# Changing a nanobody against a Psychroflexus DUF429 protein

The target was a DUF429 domain-containing protein from Psychroflexus.

Target sequence: MKIAGIDSCPLGWIVILQDQNKFSSLAVTQFSELIALHSDLKRVFIDIPIGLSSENFCRTVESSMRKQLEKRASTIFTPACREAVYAKNYDEAREINKRVLGKSISIQSHNISKKIKEIDQFFKEKSNALEIYESHPEIDFKYLNGSKVISSKKSTKEGFQERFQLLISLAPELEELYHSITSTYPKSKVKPDDILDAMVLCLSNSKSETNNLRFIEDENHTDANGILVKIAY

Starting nanobody, numbered sequentially along the chain: QLQLVESGGGLVQAGGSLRLSCTASGSTSGMGWFRQGPGKEREFVAVIYFSIGSIYYVDSVKGRFTISRDNAKNTLYLQMNSLKSEDTAVYYCAATLSKDAPYFNYWGKGTRVTVSS

Computed backbone of the complex, before any changes:
Amino acid sequence: MKIAGIDSCPLGWIVILQDQNKFSSLAVTQFSELIALHSDLKRVFIDIPIGLSSENFCRTVESSMRKQLEKRASTIFTPACREAVYAKNYDEAREINKRVLGKSISIQSHNISKKIKEIDQFFKEKSNALEIYESHPEIDFKYLNGSKVISSKKSTKEGFQERFQLLISLAPELEELYHSITSTYPKSKVKPDDILDAMVLCLSNSKSETNNLRFIEDENHTDANGILVKIAY
Amino acid sequence: QLQLVESGGGLVQAGGSLRLSCTASGSTSGMGWFRQGPGKEREFVAVIYFSIGSIYYVDSVKGRFTISRDNAKNTLYLQMNSLKSEDTAVYYCAATLSKDAPYFNYWGKGTRVTVSS
Repeated sequence: MKIAGIDSCPLGWIVILQDQNKFSSLAVTQFSELIALHSDLKRVFIDIPIGLSSENFCRTVESSMRKQLEKRASTIFTPACREAVYAKNYDEAREINKRVLGKSISIQSHNISKKIKEIDQFFKEKSNALEIYESHPEIDFKYLNGSKVISSKKSTKEGFQERFQLLISLAPELEELYHSITSTYPKSKVKPDDILDAMVLCLSNSKSETNNLRFIEDENHTDANGILVKIAY
Repeated sequence: QLQLVESGGGLVQAGGSLRLSCTASGSTSGMGWFRQGPGKEREFVAVIYFSIGSIYYVDSVKGRFTISRDNAKNTLYLQMNSLKSEDTAVYYCAATLSKDAPYFNYWGKGTRVTVSS
């Protein structure tokens, strides 16, 4: 069974693939490119909102994740609402999000809207067998770390190394894969943190393959498009 | 691949009723109805997630529409009562084969419902 962990990166998406016990990677500019190259892909864990808040629905999974992450709760950002994600520009998106969710959004949060739309639109119009699950790297690190939050910041040398050593302890071949990725793509296009995040998403997906899938479920259930909001781990 | 065949669409006067059916070619883990009105984007109408037994409706149809299922026939129904002109749309059946997937990824071709005043 071929599975993936996927994180956003400046190039587009960084993908860690696992086919049985073999790991590989690629970076793509569009999610549809991945599916064209790997039509046998069965299940994805991806760090992007699936199901969106709107005037009639508010995501609660961010609050639930923050409760689980102790000092790492600051890594959980409430995504823009659907109306803001589909806004024409940043000024409109800020106004809409303030009206609907009571908060403005940063330019960084607005810039992820293009990727949110890419995933949201990908499955509205197609029949396919691919399963796509929202997942969060810090939640996945926690549960792969014996249910203990990694309290260090991954942007520090110490926090990065702590996460990297956990990944290597779970799958030693990821060390060579990491260096292969950094040799293939400039750090300005695929950042080291993005690689670790995609790796932990892939390992959490792989652990779920051997066990039943586990979720942090949204208290309000479905978004305006009937999507169940939940976080796989 | 899973096939979904909708039926039961037609022309109906405002205030009237229709029942839509959708037959799946195999077992499913969840099914739902979506619709696309003239010049509009596709919107959620009603869904059933079979593994958790949950049913959800869009607010505009609550109290008027009822989703139900015949498990033995792999058939989903949408009973539409007190129809309004804004209910005019192509109605699509959707399904998932995954007990865990958060969305529907198999789609029928749709059946047209027209509500005249």

The structures and binding effects described here, however plausible, were computed rather than measured.

## Trial 1: Lys99 to Thr, Asn105 to Ala

Changing the nanobody's Lys99 to Thr and Asn105 to Ala was predicted to impair binding severely. Lys99 had only grazed target Asn212, but Asn105 had hydrogen-bonded to the backbone of target Asn128 through both its backbone and its side chain. Alanine lacks that side-chain amide, a possible cost, although the variant could not be placed reliably on the target.

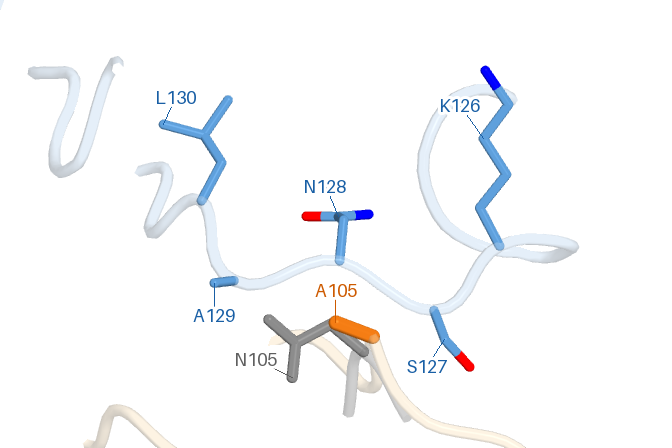
Asn105 to Ala, with the old side chain in gray, the new one in orange, and target residues Lys126 through Leu130 in blue. Here and below, any dashes link polar atoms that lie close in one sampled model; a bond that most other predictions lack is treated as absent in the text.

## Trial 2: Ile52 to Ala, Asp100 to Trp, Ala101 to Met

Together, Ile52 to Ala, Asp100 to Trp and Ala101 to Met were predicted to impair binding. Asp100 had rested against target Tyr133, Leu213 and Phe215, its backbone bonded to Lys230. The nanobody shifted, perhaps to accommodate the bulky tryptophan, which met target Glu131, Thr210 and Leu213. Met101 lost alanine's backbone hydrogen bond to target Tyr133, while position 52 had little contact to lose.

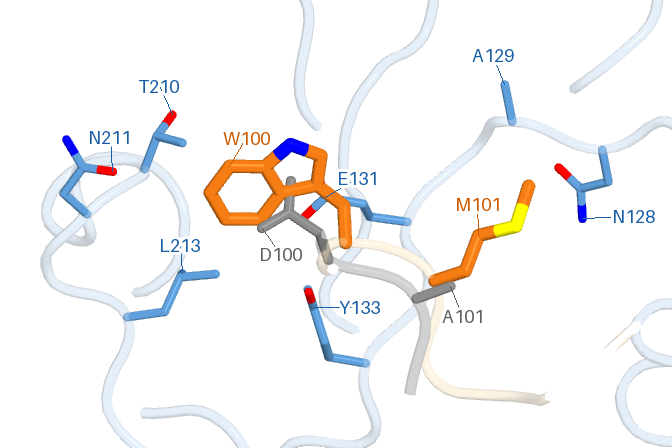
Asp100 to Trp and Ala101 to Met, near target Asn128, Glu131, Tyr133, Thr210 and Leu213.

## Trial 3: Asp100 to Ser, Tyr103 to Ile

Asp100 to Ser with Tyr103 to Ile was predicted to impair binding greatly. Tyr103 had lain against target Phe123 and Ile132 and hydrogen-bonded to the backbone of Leu130 and Ile132. Isoleucine has neither ring nor hydroxyl, and serine has less reach than aspartate. Either loss could have mattered, but no trustworthy complex emerged to show how.

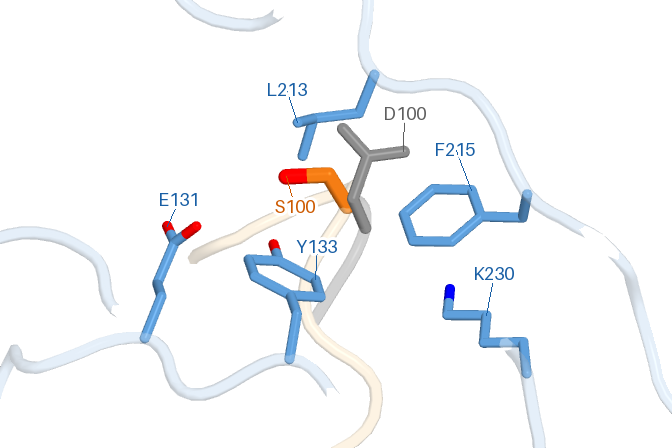
Asp100 to Ser, beside target Tyr133, Leu213, Phe215 and Lys230.

## Trial 4: Ala101 to Asn, Tyr103 to Met

The pairing of Ala101 to Asn and Tyr103 to Met was predicted to improve binding, and it replaced the starting design as the baseline. Met103 gave up tyrosine's hydrogen bonds but kept target Phe123 and Ile132 and added Ile50, suggesting that a flexible, nonpolar chain suited this hydrophobic patch. Position 101 traded its backbone bond to target Tyr133 for contact with Glu131, on which the nanobody's Ser98 loosened its hold. Neither change was tested alone.

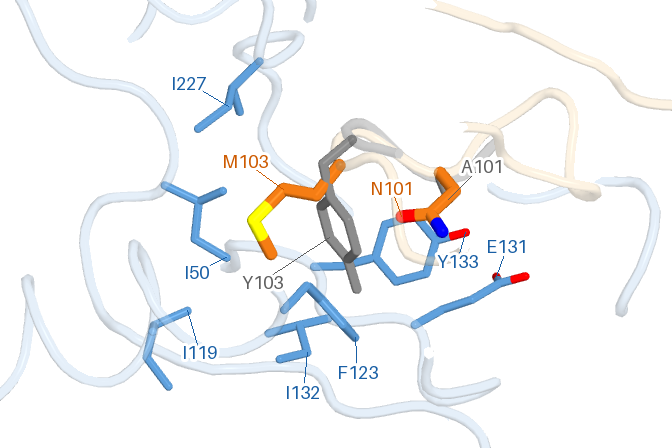
Tyr103 to Met and Ala101 to Asn, among target Ile50, Phe123, Glu131 and Ile132.

## Trial 5: Tyr49 to Val, Ser98 to Lys

A large impairment of binding was predicted for Tyr49 to Val with Ser98 to Lys. Tyr49 had touched target Thr222 and Leu228 and hydrogen-bonded to the backbone of Gly226, and the short valine reached none of them. Lys98 formed a salt bridge with target Glu131, which serine had only brushed, but the new charge pair apparently could not offset the losses.

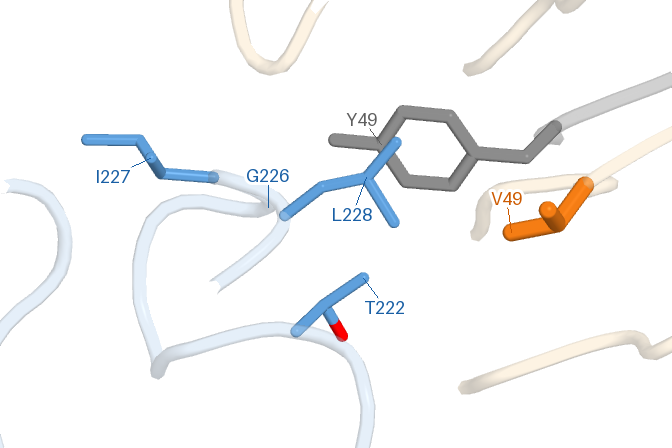
Tyr49 to Val, facing target Thr222, Gly226 and Leu228.

## Trial 6: Tyr49 to Arg, Ser54 to Ala

Changing Tyr49 to Arg and Ser54 to Ala was predicted to improve binding, so both entered the baseline. Arg49 let go of target Thr222 but preserved the Gly226 hydrogen bond and the Leu228 contact. Unlike valine, arginine and tyrosine are long hydrogen-bond donors, which may explain why both fitted. Elsewhere, the nanobody's Asp100 gained a salt bridge with target Lys230. Position 54 made no lasting contact in either form, though an indirect contribution remained possible.

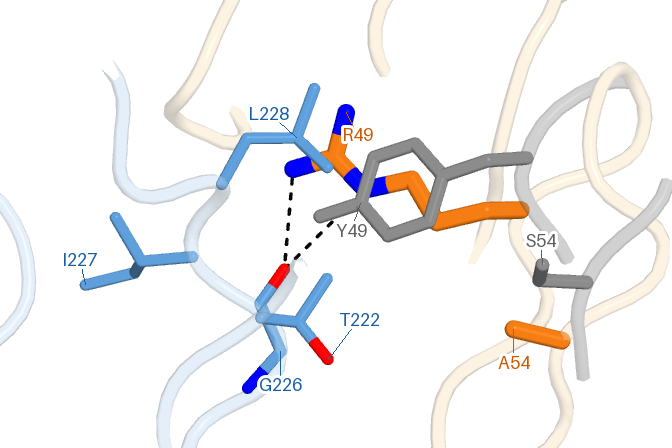
Tyr49 to Arg and Ser54 to Ala, with target Thr222, Gly226 and Leu228.

## Trial 7: Gly30 to Ala, Asp100 to Tyr, Met103 to Tyr

The combination of Gly30 to Ala, Asp100 to Tyr and Met103 to Tyr was predicted to impair binding. Tyr100 spread across target Tyr133, Asn211, Leu213 and Phe215 but, being neutral, forfeited the Lys230 salt bridge. Wider contact may have been a poor exchange for that charge. Tyr103 kept target Ile50 and Phe123 while swapping Ile119 and Asp120 for Ile227, and position 30 stayed out of contact.

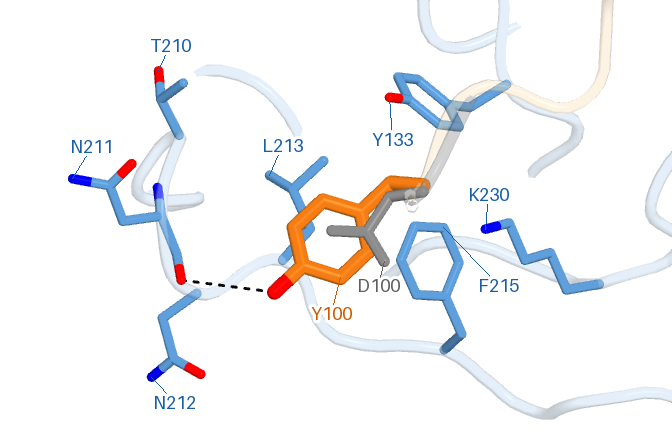
Asp100 to Tyr, near target Tyr133, Asn211, Leu213, Phe215 and Lys230.

## Trial 8: Ser51 to Glu, Met103 to Tyr

Ser51 to Glu with Met103 to Tyr left predicted binding about the same, and the baseline stood. Neither residue at 51 engaged the target. Tyr103 again exchanged target Ile119 and Asp120 for Ile227, and the neighboring Pro102 picked up target Ile50. Methionine and tyrosine seemed to cover this patch comparably well.

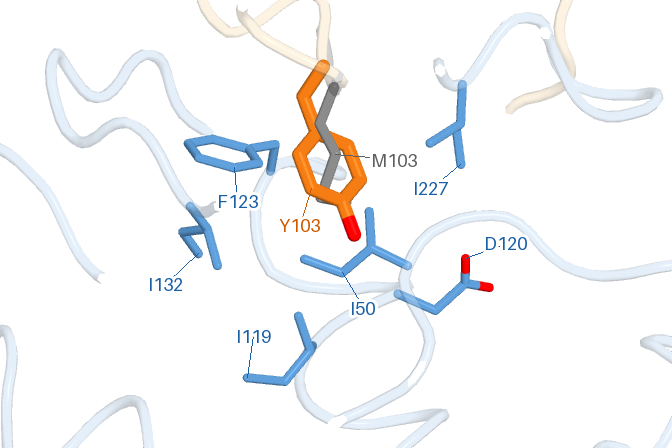
Met103 to Tyr, among target Ile50, Ile119, Asp120, Phe123 and Ile227.

## Trial 9: Ser29 to Ala, Met103 to Tyr

With Ser29 to Ala and Met103 to Tyr, binding was predicted to be essentially unchanged, and neither was kept. Position 29 had no stable contact before or after, and Tyr103 settled against target Ile50, Phe123 and Ile227 as before. This suggested that the setback in trial 7 had come from its other changes.

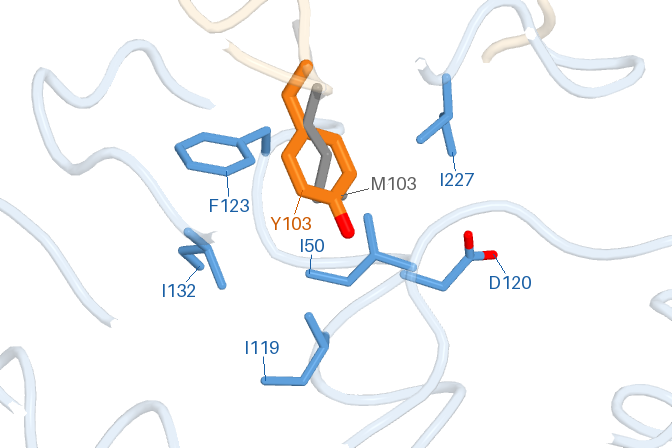
Met103 to Tyr, beside target Ile50, Phe123, Ile132 and Ile227.

## Trial 10: Ile52 to Thr, Met103 to Tyr

Ile52 to Thr plus Met103 to Tyr was predicted to make little difference to binding, leaving the baseline in place. The smaller, polar threonine lost a glancing contact with target Leu228, apparently at little cost. Tyr103 repeated its move from target Ile119 and Asp120 toward Ile227.

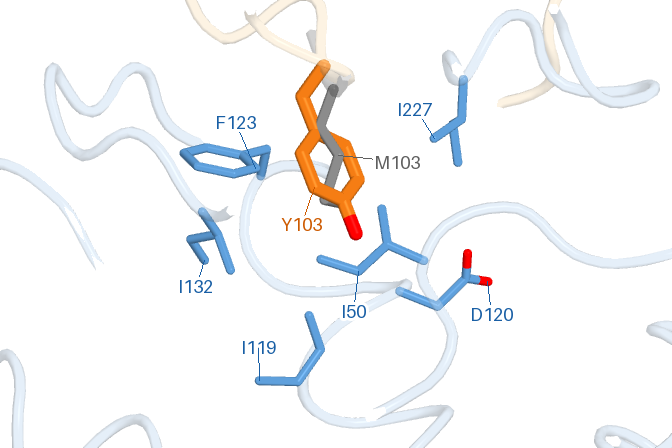
Met103 to Tyr, with target Ile50, Ile119, Phe123 and Ile227.

## Trial 11: Ile52 to Thr, Met103 to Tyr, Phe104 to Leu

Combining Ile52 to Thr, Met103 to Tyr and Phe104 to Leu was predicted to improve binding, and all three joined the baseline. Only Leu104 distinguished this variant from trial 10, so it accounted for the gain in this setting.

The contacts did not explain why. Phe104 had merely skimmed target Phe123 and Gly226, and leucine made no persistent contact at all. A smaller hydrophobic residue may have let the binding loop settle more comfortably.

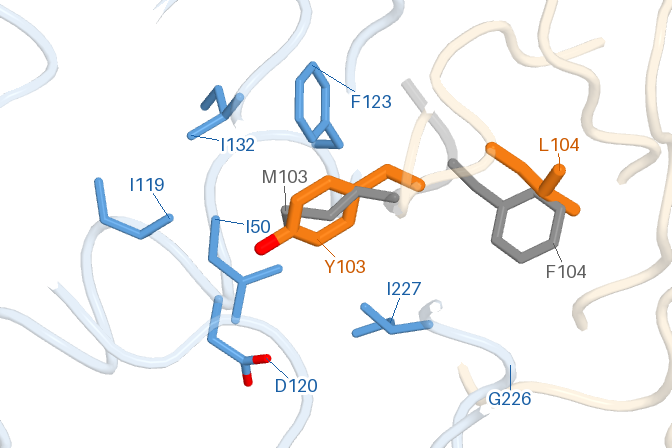
Met103 to Tyr and Phe104 to Leu, near target Ile50, Phe123, Gly226 and Ile227.

## Trial 12: Asp100 to Tyr, Asn101 to Ser

Asp100 to Tyr, this time with Asn101 to Ser, was predicted to impair binding. Tyr100 added hydrogen bonds to the backbone of target Asn211 and Leu213 but again lost the Lys230 salt bridge. The shorter Ser101 left target Glu131, and the nanobody's Glu41 lost its salt bridge to target Lys124. As in trial 7, extra contact did not seem to make up for lost charge pairing.

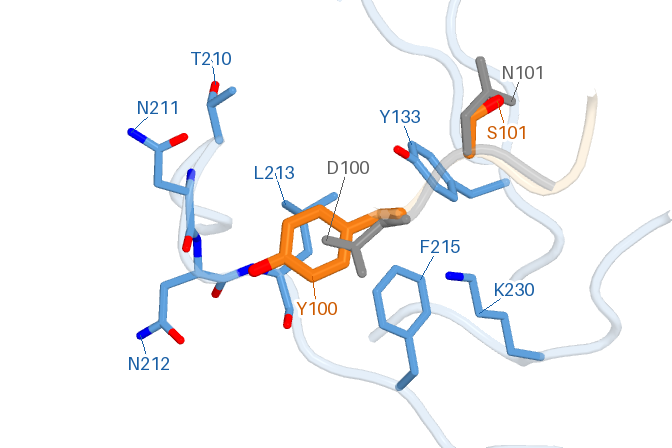
Asp100 to Tyr and Asn101 to Ser, beside target Tyr133, Asn211, Leu213 and Lys230.

## Trial 13: Asn105 to Ile, Tyr106 to Phe

Changing Asn105 to Ile and Tyr106 to Phe was predicted to impair binding sharply. Asn105 had leaned on target Phe123 and bonded to the Asn128 backbone, with Tyr106 against target Ala129. The variant docked differently, leaving Ile105 at target Leu37 and Phe106 without a regular partner. The removed polar groups may have helped fix the loop's position, since hydrogen bonds are more directional than nonpolar contacts.

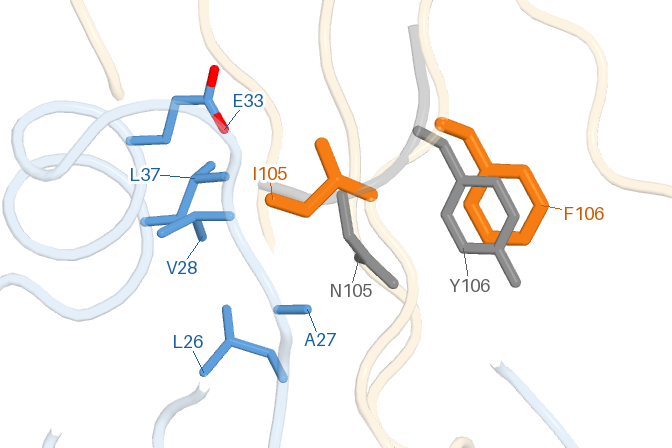
Asn105 to Ile and Tyr106 to Phe, with target Leu26, Val28, Glu33 and Leu37.

## Trial 14: Pro102 to Met, Tyr103 to Phe

For Pro102 to Met with Tyr103 to Phe, the prediction was badly impaired binding. Pro102 had nestled among target Ile50, Tyr133 and Leu228, sharing a backbone hydrogen bond with Leu228, while Tyr103 had covered Ile50, Phe123 and Ile227. The variant found no dependable placement. Proline's rigid ring may have shaped the loop, although its loss could not be separated from that of tyrosine's hydroxyl.

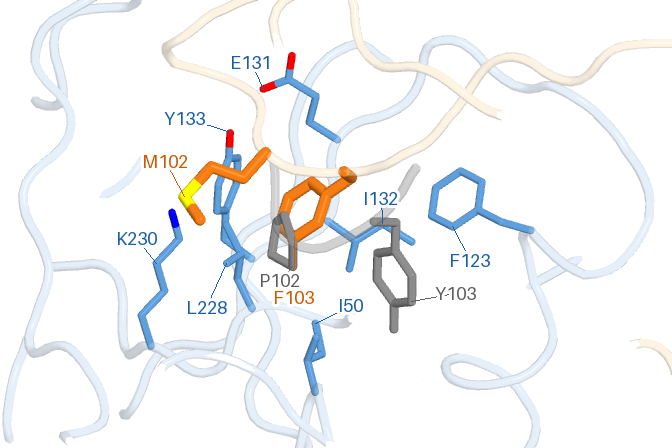
Pro102 to Met and Tyr103 to Phe, among target Ile50, Phe123, Tyr133 and Leu228.

## Trial 15: Asp100 to Asn, Asn105 to Met

Asp100 to Asn and Asn105 to Met were together predicted to impair binding heavily. The resulting complex was too uncertain to interpret, but chemistry suggested two costs. Asparagine keeps aspartate's shape without the charge that had paired with target Lys230, and methionine lacks the amide that had bonded to the backbone of target Asn128.

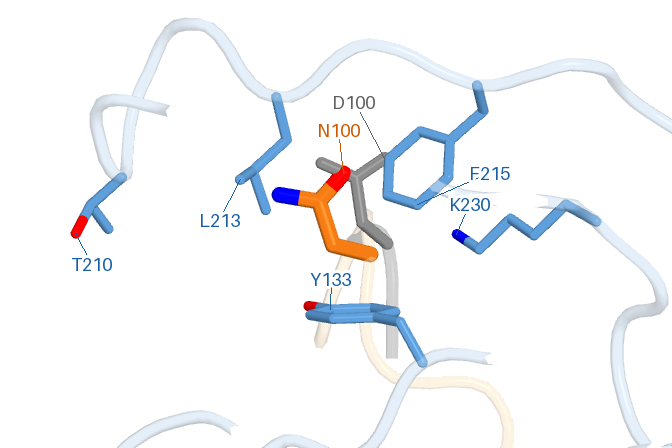
Asp100 to Asn, facing target Tyr133, Phe215 and Lys230.

## Trial 16: Thr52 to Asp, Asp100 to Tyr, Asn101 to Ala

Thr52 to Asp, Asp100 to Tyr and Asn101 to Ala were predicted to impair binding greatly. They removed the side chains that had met target Lys230 and Glu131, and put a charge at position 52, which had been out of contact. With no convincing bound arrangement, the cause remained unresolved.

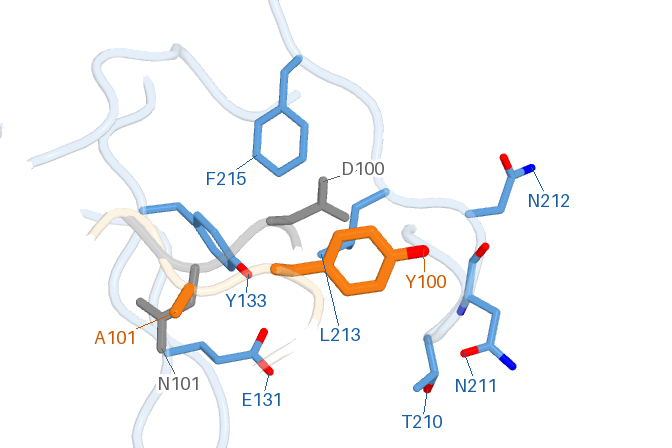
Asp100 to Tyr and Asn101 to Ala, near target Glu131, Tyr133, Leu213 and Phe215.

## The resulting design

The best design came from trial 11 and was predicted to bind far better than the start. It carried Tyr49 to Arg, Ile52 to Thr, Ser54 to Ala, Ala101 to Asn and Phe104 to Leu, with position 103 back at tyrosine.

Final sequence: QLQLVESGGGLVQAGGSLRLSCTASGSTSGMGWFRQGPGKEREFVAVIRFSTGAIYYVDSVKGRFTISRDNAKNTLYLQMNSLKSEDTAVYYCAATLSKDNPYLNYWGKGTRVTVSS

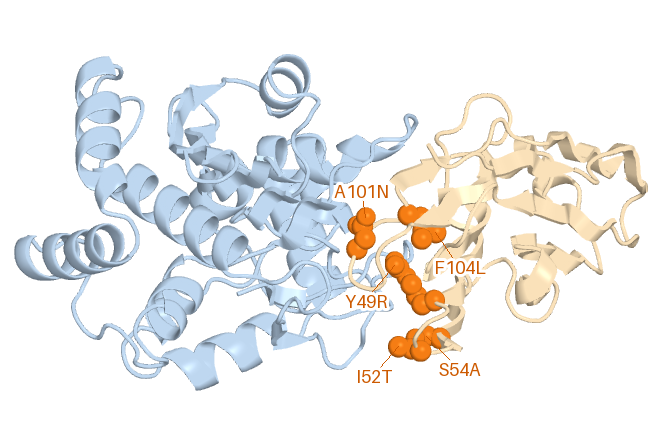
The whole final complex, with the target in pale blue, the nanobody in pale orange and side chains that differ from the start as orange spheres.

## What this target wants from a binder

The predictions favored an interface carried mainly by nanobody positions 100 to 107. They preferred a negative Asp100 opposite target Lys230, Asn101 beside target Glu131, and a rigid Pro102 against target Tyr133 and Leu228. Position 103 suited tyrosine or methionine, both large enough to cover target Ile50 and Phe123, and position 105 suited asparagine, whose amide bonded to the backbone of target Asn128. Between them, leucine was preferred to phenylalanine at 104. Outside the loop, a long donor such as arginine at 49 reached the backbone of target Gly226, while the unchanged Glu41, Phe44 and Trp107 added further contacts.

The predictions disfavored variants that shortened residue 49, removed the charge at 100, replaced Pro102 or made 105 nonpolar, although each of these changes came with others. A larger side chain at 100 deserved particular caution, because variants with tyrosine there were predicted to bind less well even when it touched more of the target.